Side-chain replacements in a minibinder against a thioredoxin domain-containing protein

The starting design is a helical minibinder of 63 residues: MSAKEQLINQMWAGLIEDGSNEEILQFHKMVKKLKTLEDLIDIIKFYEKFKEKAEKRKAAENQ

Its target is a thioredoxin domain-containing protein from Piscirickettsiaceae: MLALSWLWLLPALMSWLNPAYGIRLDKPAPAFTLLSTQGQPHSLSQHEGRFVLLYFGYIHCDEVCHNQVGVMFNLNHQKPDNLPIDFLFVTMDPKRDTAETLRRYFEQFGDNFHALTARSVKATQALANRYHAPFSHEPKASVDNKEDYEVTHPGFLYVIDPQGKLRYLYPNQHLRYDKILQDIARLQSAKG

Predicted structure:
Amino acid sequence: MLALSWLWLLPALMSWLNPAYGIRLDKPAPAFTLLSTQGQPHSLSQHEGRFVLLYFGYIHCDEVCHNQVGVMFNLNHQKPDNLPIDFLFVTMDPKRDTAETLRRYFEQFGDNFHALTARSVKATQALANRYHAPFSHEPKASVDNKEDYEVTHPGFLYVIDPQGKLRYLYPNQHLRYDKILQDIARLQSAKG
Amino acid sequence: MSAKEQLINQMWAGLIEDGSNEEILQFHKMVKKLKTLEDLIDIIKFYEKFKEKAEKRKAAENQ
């Protein structure tokens, strides 16, 4: 009698002891078609069948913004070969993050990294708002030049599954890529 | 993850589900400045006020 009860209780206990690292989501990822650094249309839907890590960020910033890009870079280097992941970086600062700037920055990241732009800051904000990633451009307090501004944003990293669903959101500034990989591996195992 | 980090992530989950863009940005700014227990208390108070506003918004939508 205790052995049969133990068989049902042990899986529940293991689930409680190993919680997800990211915030769990279960909803369709907002669709988009943006421009690649080569000026070509790039749709989220072309990544069906693969996991997508999506980040709204910008390159013209201090060192803090680069940490999340570093997490994606390390994750790509450490992921198993049989785990198909693409990485999408959407600039929140299309004025300063030009196609050339983005192309040079991501040159050594690999063919599965895609830097994307919308046609305007306003279009970028509309997309980011649908992902719950609002941002604002704020003048730097120590500079009297309007063109020298910061982007204030939560810095969310998203996991989208091969069926196009948002599954995780990571709000933390100091992310651990190994924990994100564990979250993705759980999704891959559940799908079979 | 620490107990403080788990609590912050639980509040983030609520903000992502029901928060306005302005509420999300304000919460981000508060978490970014978190250093003291008083800062954490302020974050919790903001979150409780947000939860109250969000419930009122949901009630209005059901009308």

All structures and binding changes here are computed, not measured in the lab. The binder sits on the target through two helices. Helix 1 sets W12 and I16 against the surface around target F156. Helix 2 gathers N21, I24 and L25 around target P134, then continues toward target H153 and E138.

Round 1. W12->M + I24->K. Binder W12 rests on target P154, F156 and P171, and I24 on target P134. Introducing the pair decreases predicted affinity relative to the starting design. M12 touches target I23 and F156 but neither proline, and binder I16 loses target F156. K24 adds a hydrogen bond to target H132, which perhaps cannot repay the loss of the broad indole ring.

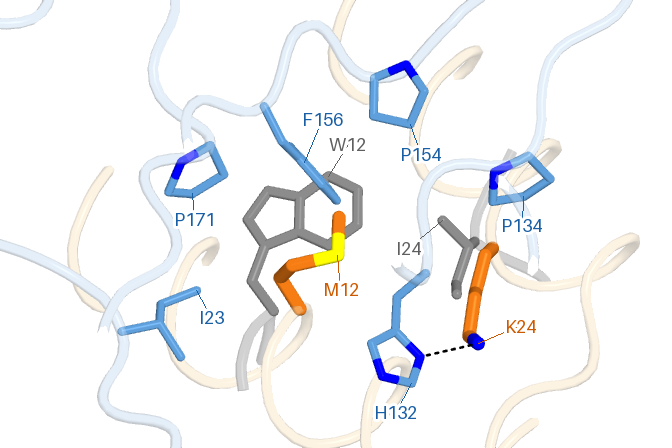
W12->M + I24->K near target H132, P134 and F156, with old side chains gray, new ones orange and target residues blue. These views use one predicted model apiece and draw its polar contacts as dashes; the description keeps to bonds found in a majority of the models.

Round 2. N21->Y + I24->H. Both original residues touch target P134, and N21 hydrogen-bonds to target N129. The variant's predicted binding falls far below that of the starting design. It has no reliable modelled placement, so contacts cannot explain the loss.

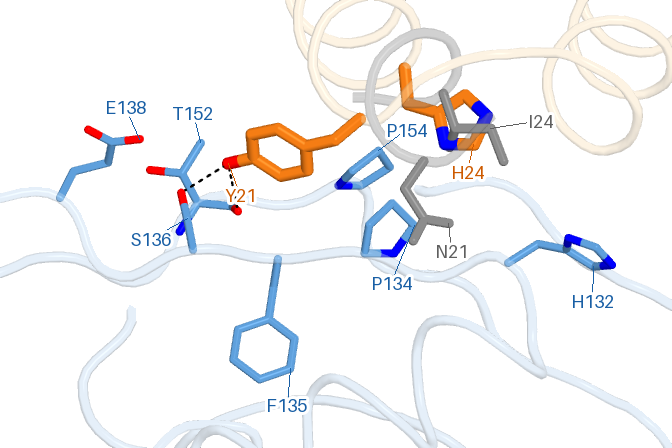
N21->Y + I24->H near target H132, P134 and F135.

Round 3. I16->Y + I24->Y. Binder I16 lies against target H132, F156 and L169, and I24 against target P134. The computed annotation is strongly affinity-reducing. The binder's placement is again uncertain, and neither tyrosine can be blamed alone.

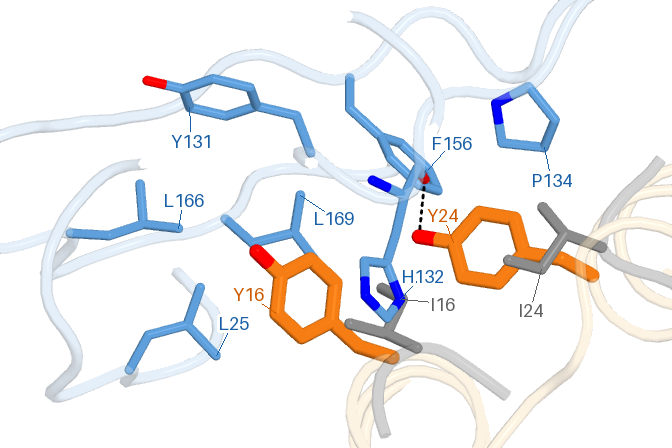
I16->Y + I24->Y near target H132, P134 and F156.

Round 4. L15->V + I16->V. Binder L15 has no lasting target contact, while I16 touches target H132, F156 and L169. The variant is expected to bind about as well as the starting design, which is kept. V16 reaches the same residues, suggesting that a slightly shorter branched side chain does much the same job.

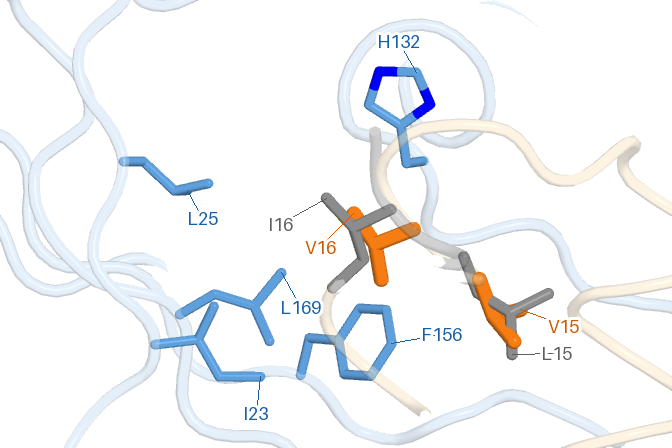
L15->V + I16->V near target H132, F156 and L169.

Round 5. I16->F + N21->P. Binder I16 sits on target H132, F156 and L169, and N21 on target N129 and P134. The predicted call is better, and this becomes the best design so far. F16 adds target L25 and Y158 and a backbone hydrogen bond to H132, while binder E17 gains a salt bridge with target K27. P21 keeps only target P134. The ring probably fills the hydrophobic site more fully, and proline may suit the start of helix 2, but their contributions are not separated.

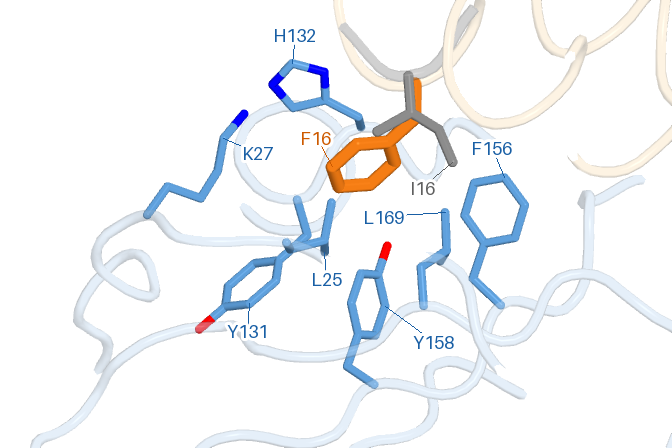
I16->F among target L25, H132, F156 and Y158.

Round 6. N9->S + F16->V. Binder N9 leans on target I23, and F16 spans target L25, H132, F156, Y158 and L169. If both replacements are introduced, binding is predicted to weaken. S9 only grazes target I23, V16 loses target L25 and Y158, and the salt bridge from binder E17 disappears. This fits a preference for bulk at position 16, although S9 may share the cost.

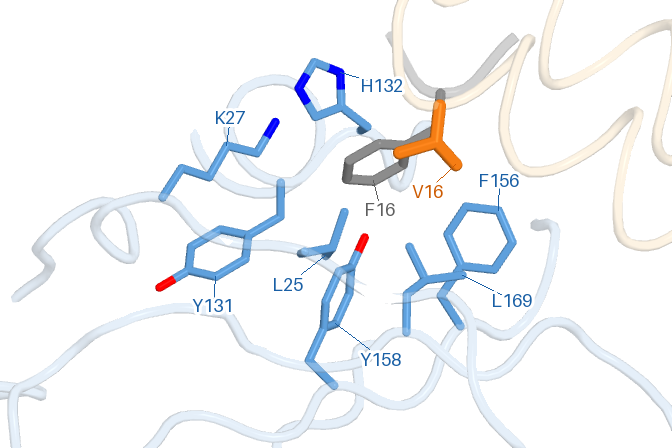
F16->V among target L25, H132, Y158 and L169.

Round 7. P21->K + K29->N. Binder P21 touches target P134, while K29 forms a salt bridge with target E138 and lies along T152. Introducing the pair lowers modelled affinity. K21 adds a hydrogen bond to the backbone of target F135, but N29 loses the salt bridge and only brushes target T152. Losing either the rigid proline or the charge pair could be responsible.

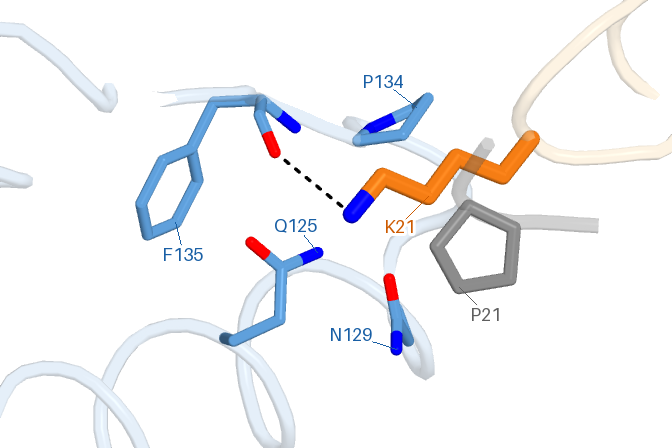
P21->K beside target N129, P134 and F135.

Round 8. F16->R + L25->G. Binder F16 occupies the site around target F156 and Y158, and binder L25 covers target P134, F135 and T152. In predicted binding, the variant greatly underperforms the best design so far. No dependable arrangement emerges. Burying a charge is plausibly costly, and glycine both removes packing surface and tends to loosen helices.

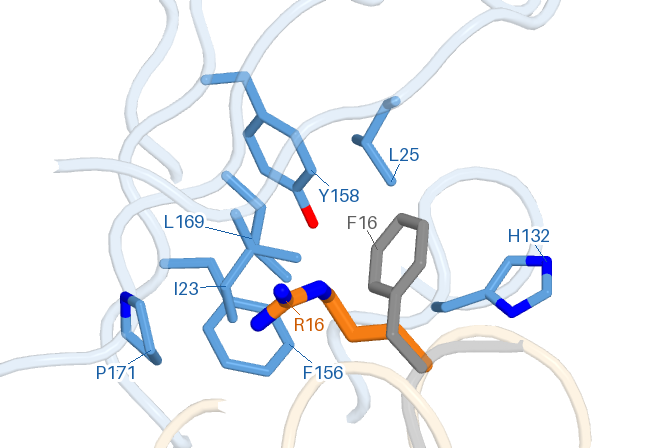
F16->R, laid onto the earlier design's pose, near target H132, F156 and Y158.

Round 9. P21->I + L25->F. Both original residues touch target P134, and binder L25 also meets target F135 and T152. The computed annotation is affinity-reducing. I21 adds target N129 and F25 adds target S136, but binder F16 loses target F156 and K29 loses target T152. Extra bulk on helix 2 may shift the binder off its other contacts.

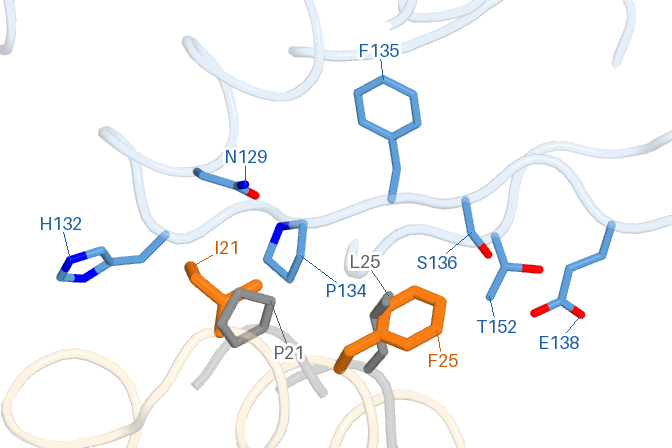
P21->I + L25->F near target N129, P134 and S136.

Round 10. H28->Q + K29->P. Binder H28 rests on target H153 and P154, hydrogen-bonding to the H153 backbone, and K29 pairs with target E138. The variant is expected to be about as able to bind, and is not carried forward. Q28 keeps the packing without the hydrogen bond, and P29 has no stable partner. New contacts may compensate: binder I24 reaches target P154, and binder K32 forms a salt bridge with target D62.

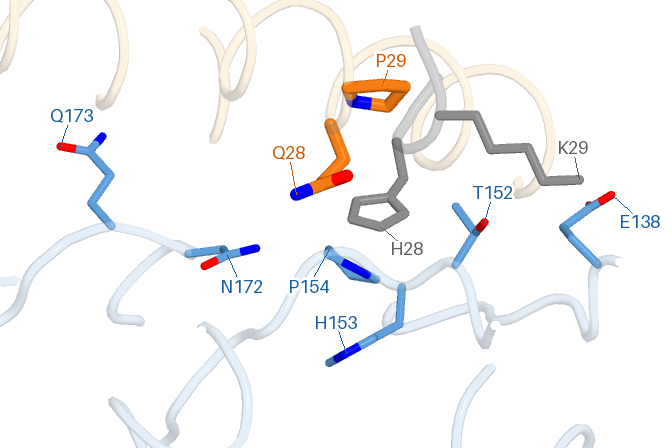
H28->Q + K29->P near target E138, H153 and P154.

Round 11. A13->G + F16->W. Binder A13 grazes target I23, and F16 contacts target L25, H132, F156, Y158 and L169. The predicted call is better, and both replacements join the best design so far. W16 keeps those partners, adds target K27, Y131 and L166, and gains hydrogen bonds to target Y158 and the Y131 backbone. G13 still only skims target I23. The larger ring is the likelier cause, though it is not tested alone.

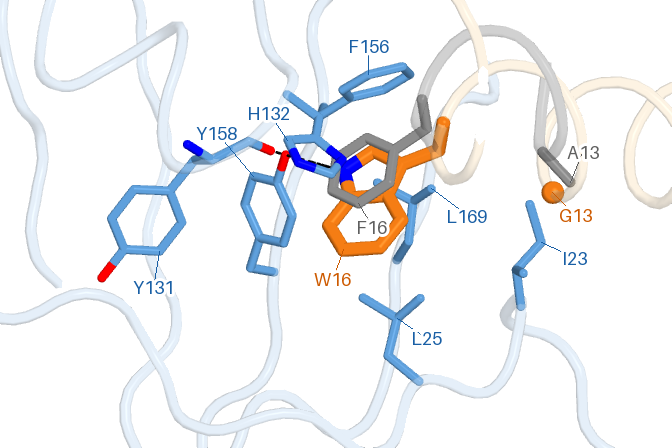
A13->G + F16->W near target I23, Y131, H132 and Y158.

Round 12. Q10->R + K29->T. Binder Q10 has no regular target partner, and K29 pairs with target E138. With both introduced, binding is predicted to stay about the same, and neither is kept. Neither new residue holds a target contact, while binder I24 gains target F156. As in round 10, the salt bridge looks dispensable.

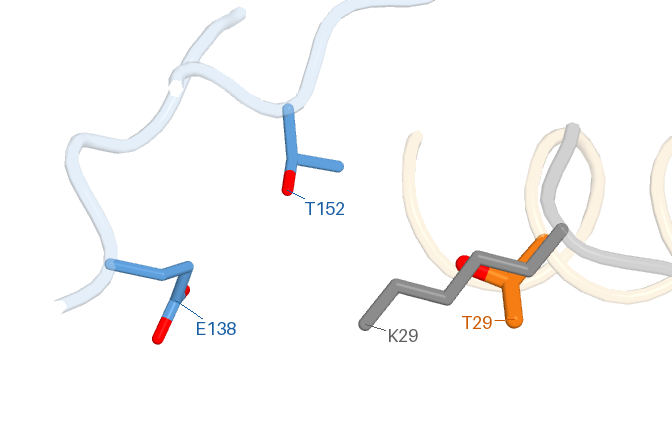
K29->T beside target E138 and T152.

Round 13. Q6->L + G13->R. Binder Q6 makes no lasting target contact, and G13 brushes target I23. Introducing the pair leaves predicted affinity essentially unchanged, so the best design so far stands. L6 remains unengaged, while R13 lies on target I23 and L25 and hydrogen-bonds to the backbone of target R24. These added contacts bring no evident gain.

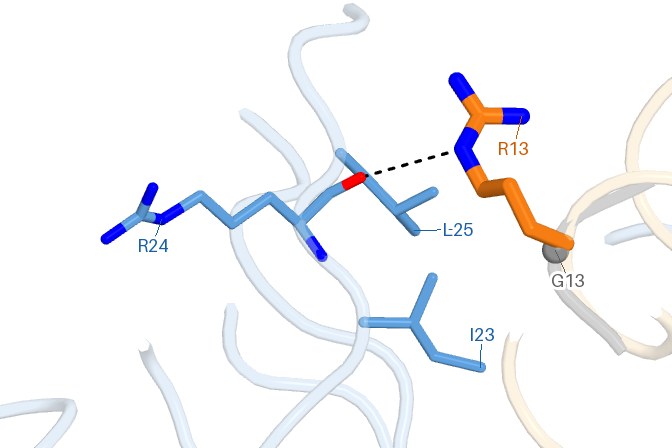
G13->R beside target I23, R24 and L25.

Round 14. L25->W + I44->M. Binder L25 covers target P134, F135 and T152, while I44 in helix 3 has no stable target contact. The variant's modelled binding trails the best design so far by a wide margin. W25 trades target T152 for S136 and hydrogen-bonds to the P134 backbone, and M44 gains no partner. As in round 9, the ring may be too bulky, though M44 could also disturb the binder's fold.

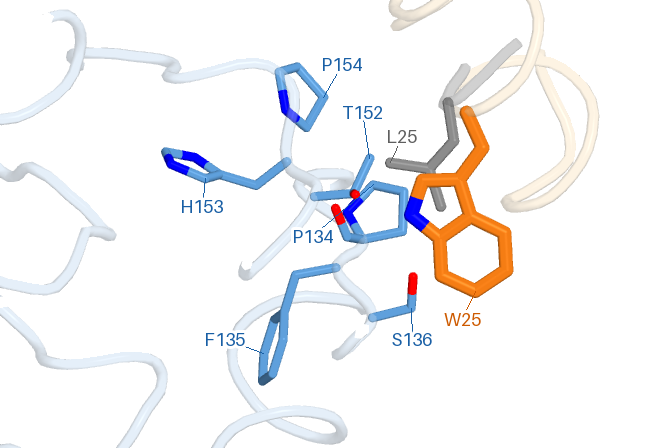
L25->W near target P134, F135, S136 and T152.

Round 15. P21->L + E48->F. Binder P21 rests on target P134, and E48 in helix 3 has no consistent target contact. The computed annotation is sharply affinity-reducing. The modelled complex is too uncertain to supply an explanation.

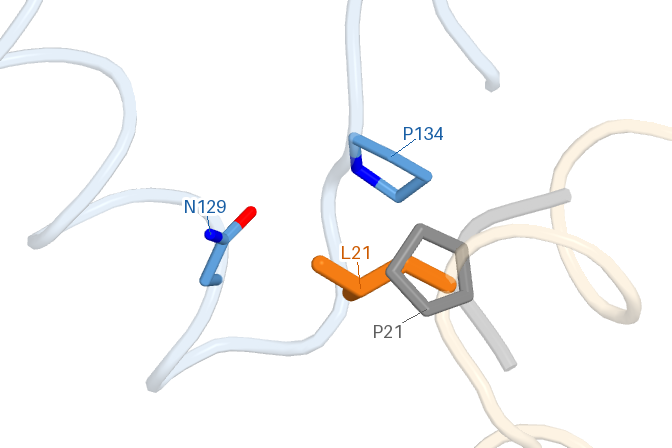
P21->L beside target N129 and P134.

Round 16. P21->E + E48->H. Again, binder P21 touches target P134 and E48 is unengaged. The variant is expected to be far less able to bind. E21 still touches target P134 and H48 gains nothing, so the contacts do not explain the drop. Proline's backbone constraint or a structural role for E48 may matter.

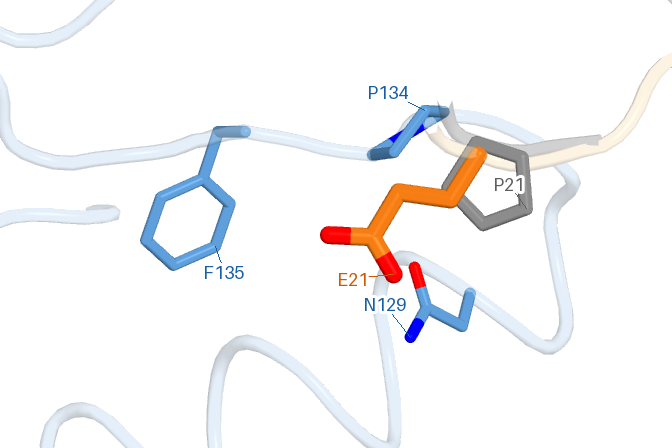
P21->E beside target N129, P134 and F135.

The overall best design comes from round 11 and carries A13->G + I16->W + N21->P relative to the start. It is predicted to bind far better than the starting design, with a confidently modelled interface.

Final sequence: MSAKEQLINQMWGGLWEDGSPEEILQFHKMVKKLKTLEDLIDIIKFYEKFKEKAEKRKAAENQ

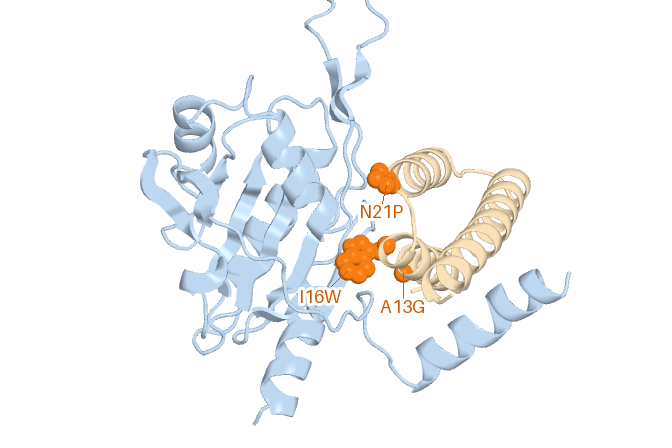
The final complex, with the target pale blue, the binder pale orange and side chains that differ from the start as orange spheres.

The predictions favor a large aromatic residue at binder position 16, especially tryptophan, which combines packing with hydrogen bonds in the site lined by target Y131, H132, F156, Y158 and L169. Alongside it, they favor binder W12 over target P154, F156 and P171, and compact nonpolar P21, I24 and L25 around target P134. Binder N9 and E17 complete the rim at target I23 and K27. Binder positions 13, 28 and 29 appear more tolerant.

The predictions disfavor methionine at binder position 12, tyrosine or arginine at 16, lysine or rings at 24, glycine or aromatic bulk at 25, and giving up proline at 21. Because every replacement comes paired with another, each of these single-position preferences remains an inference.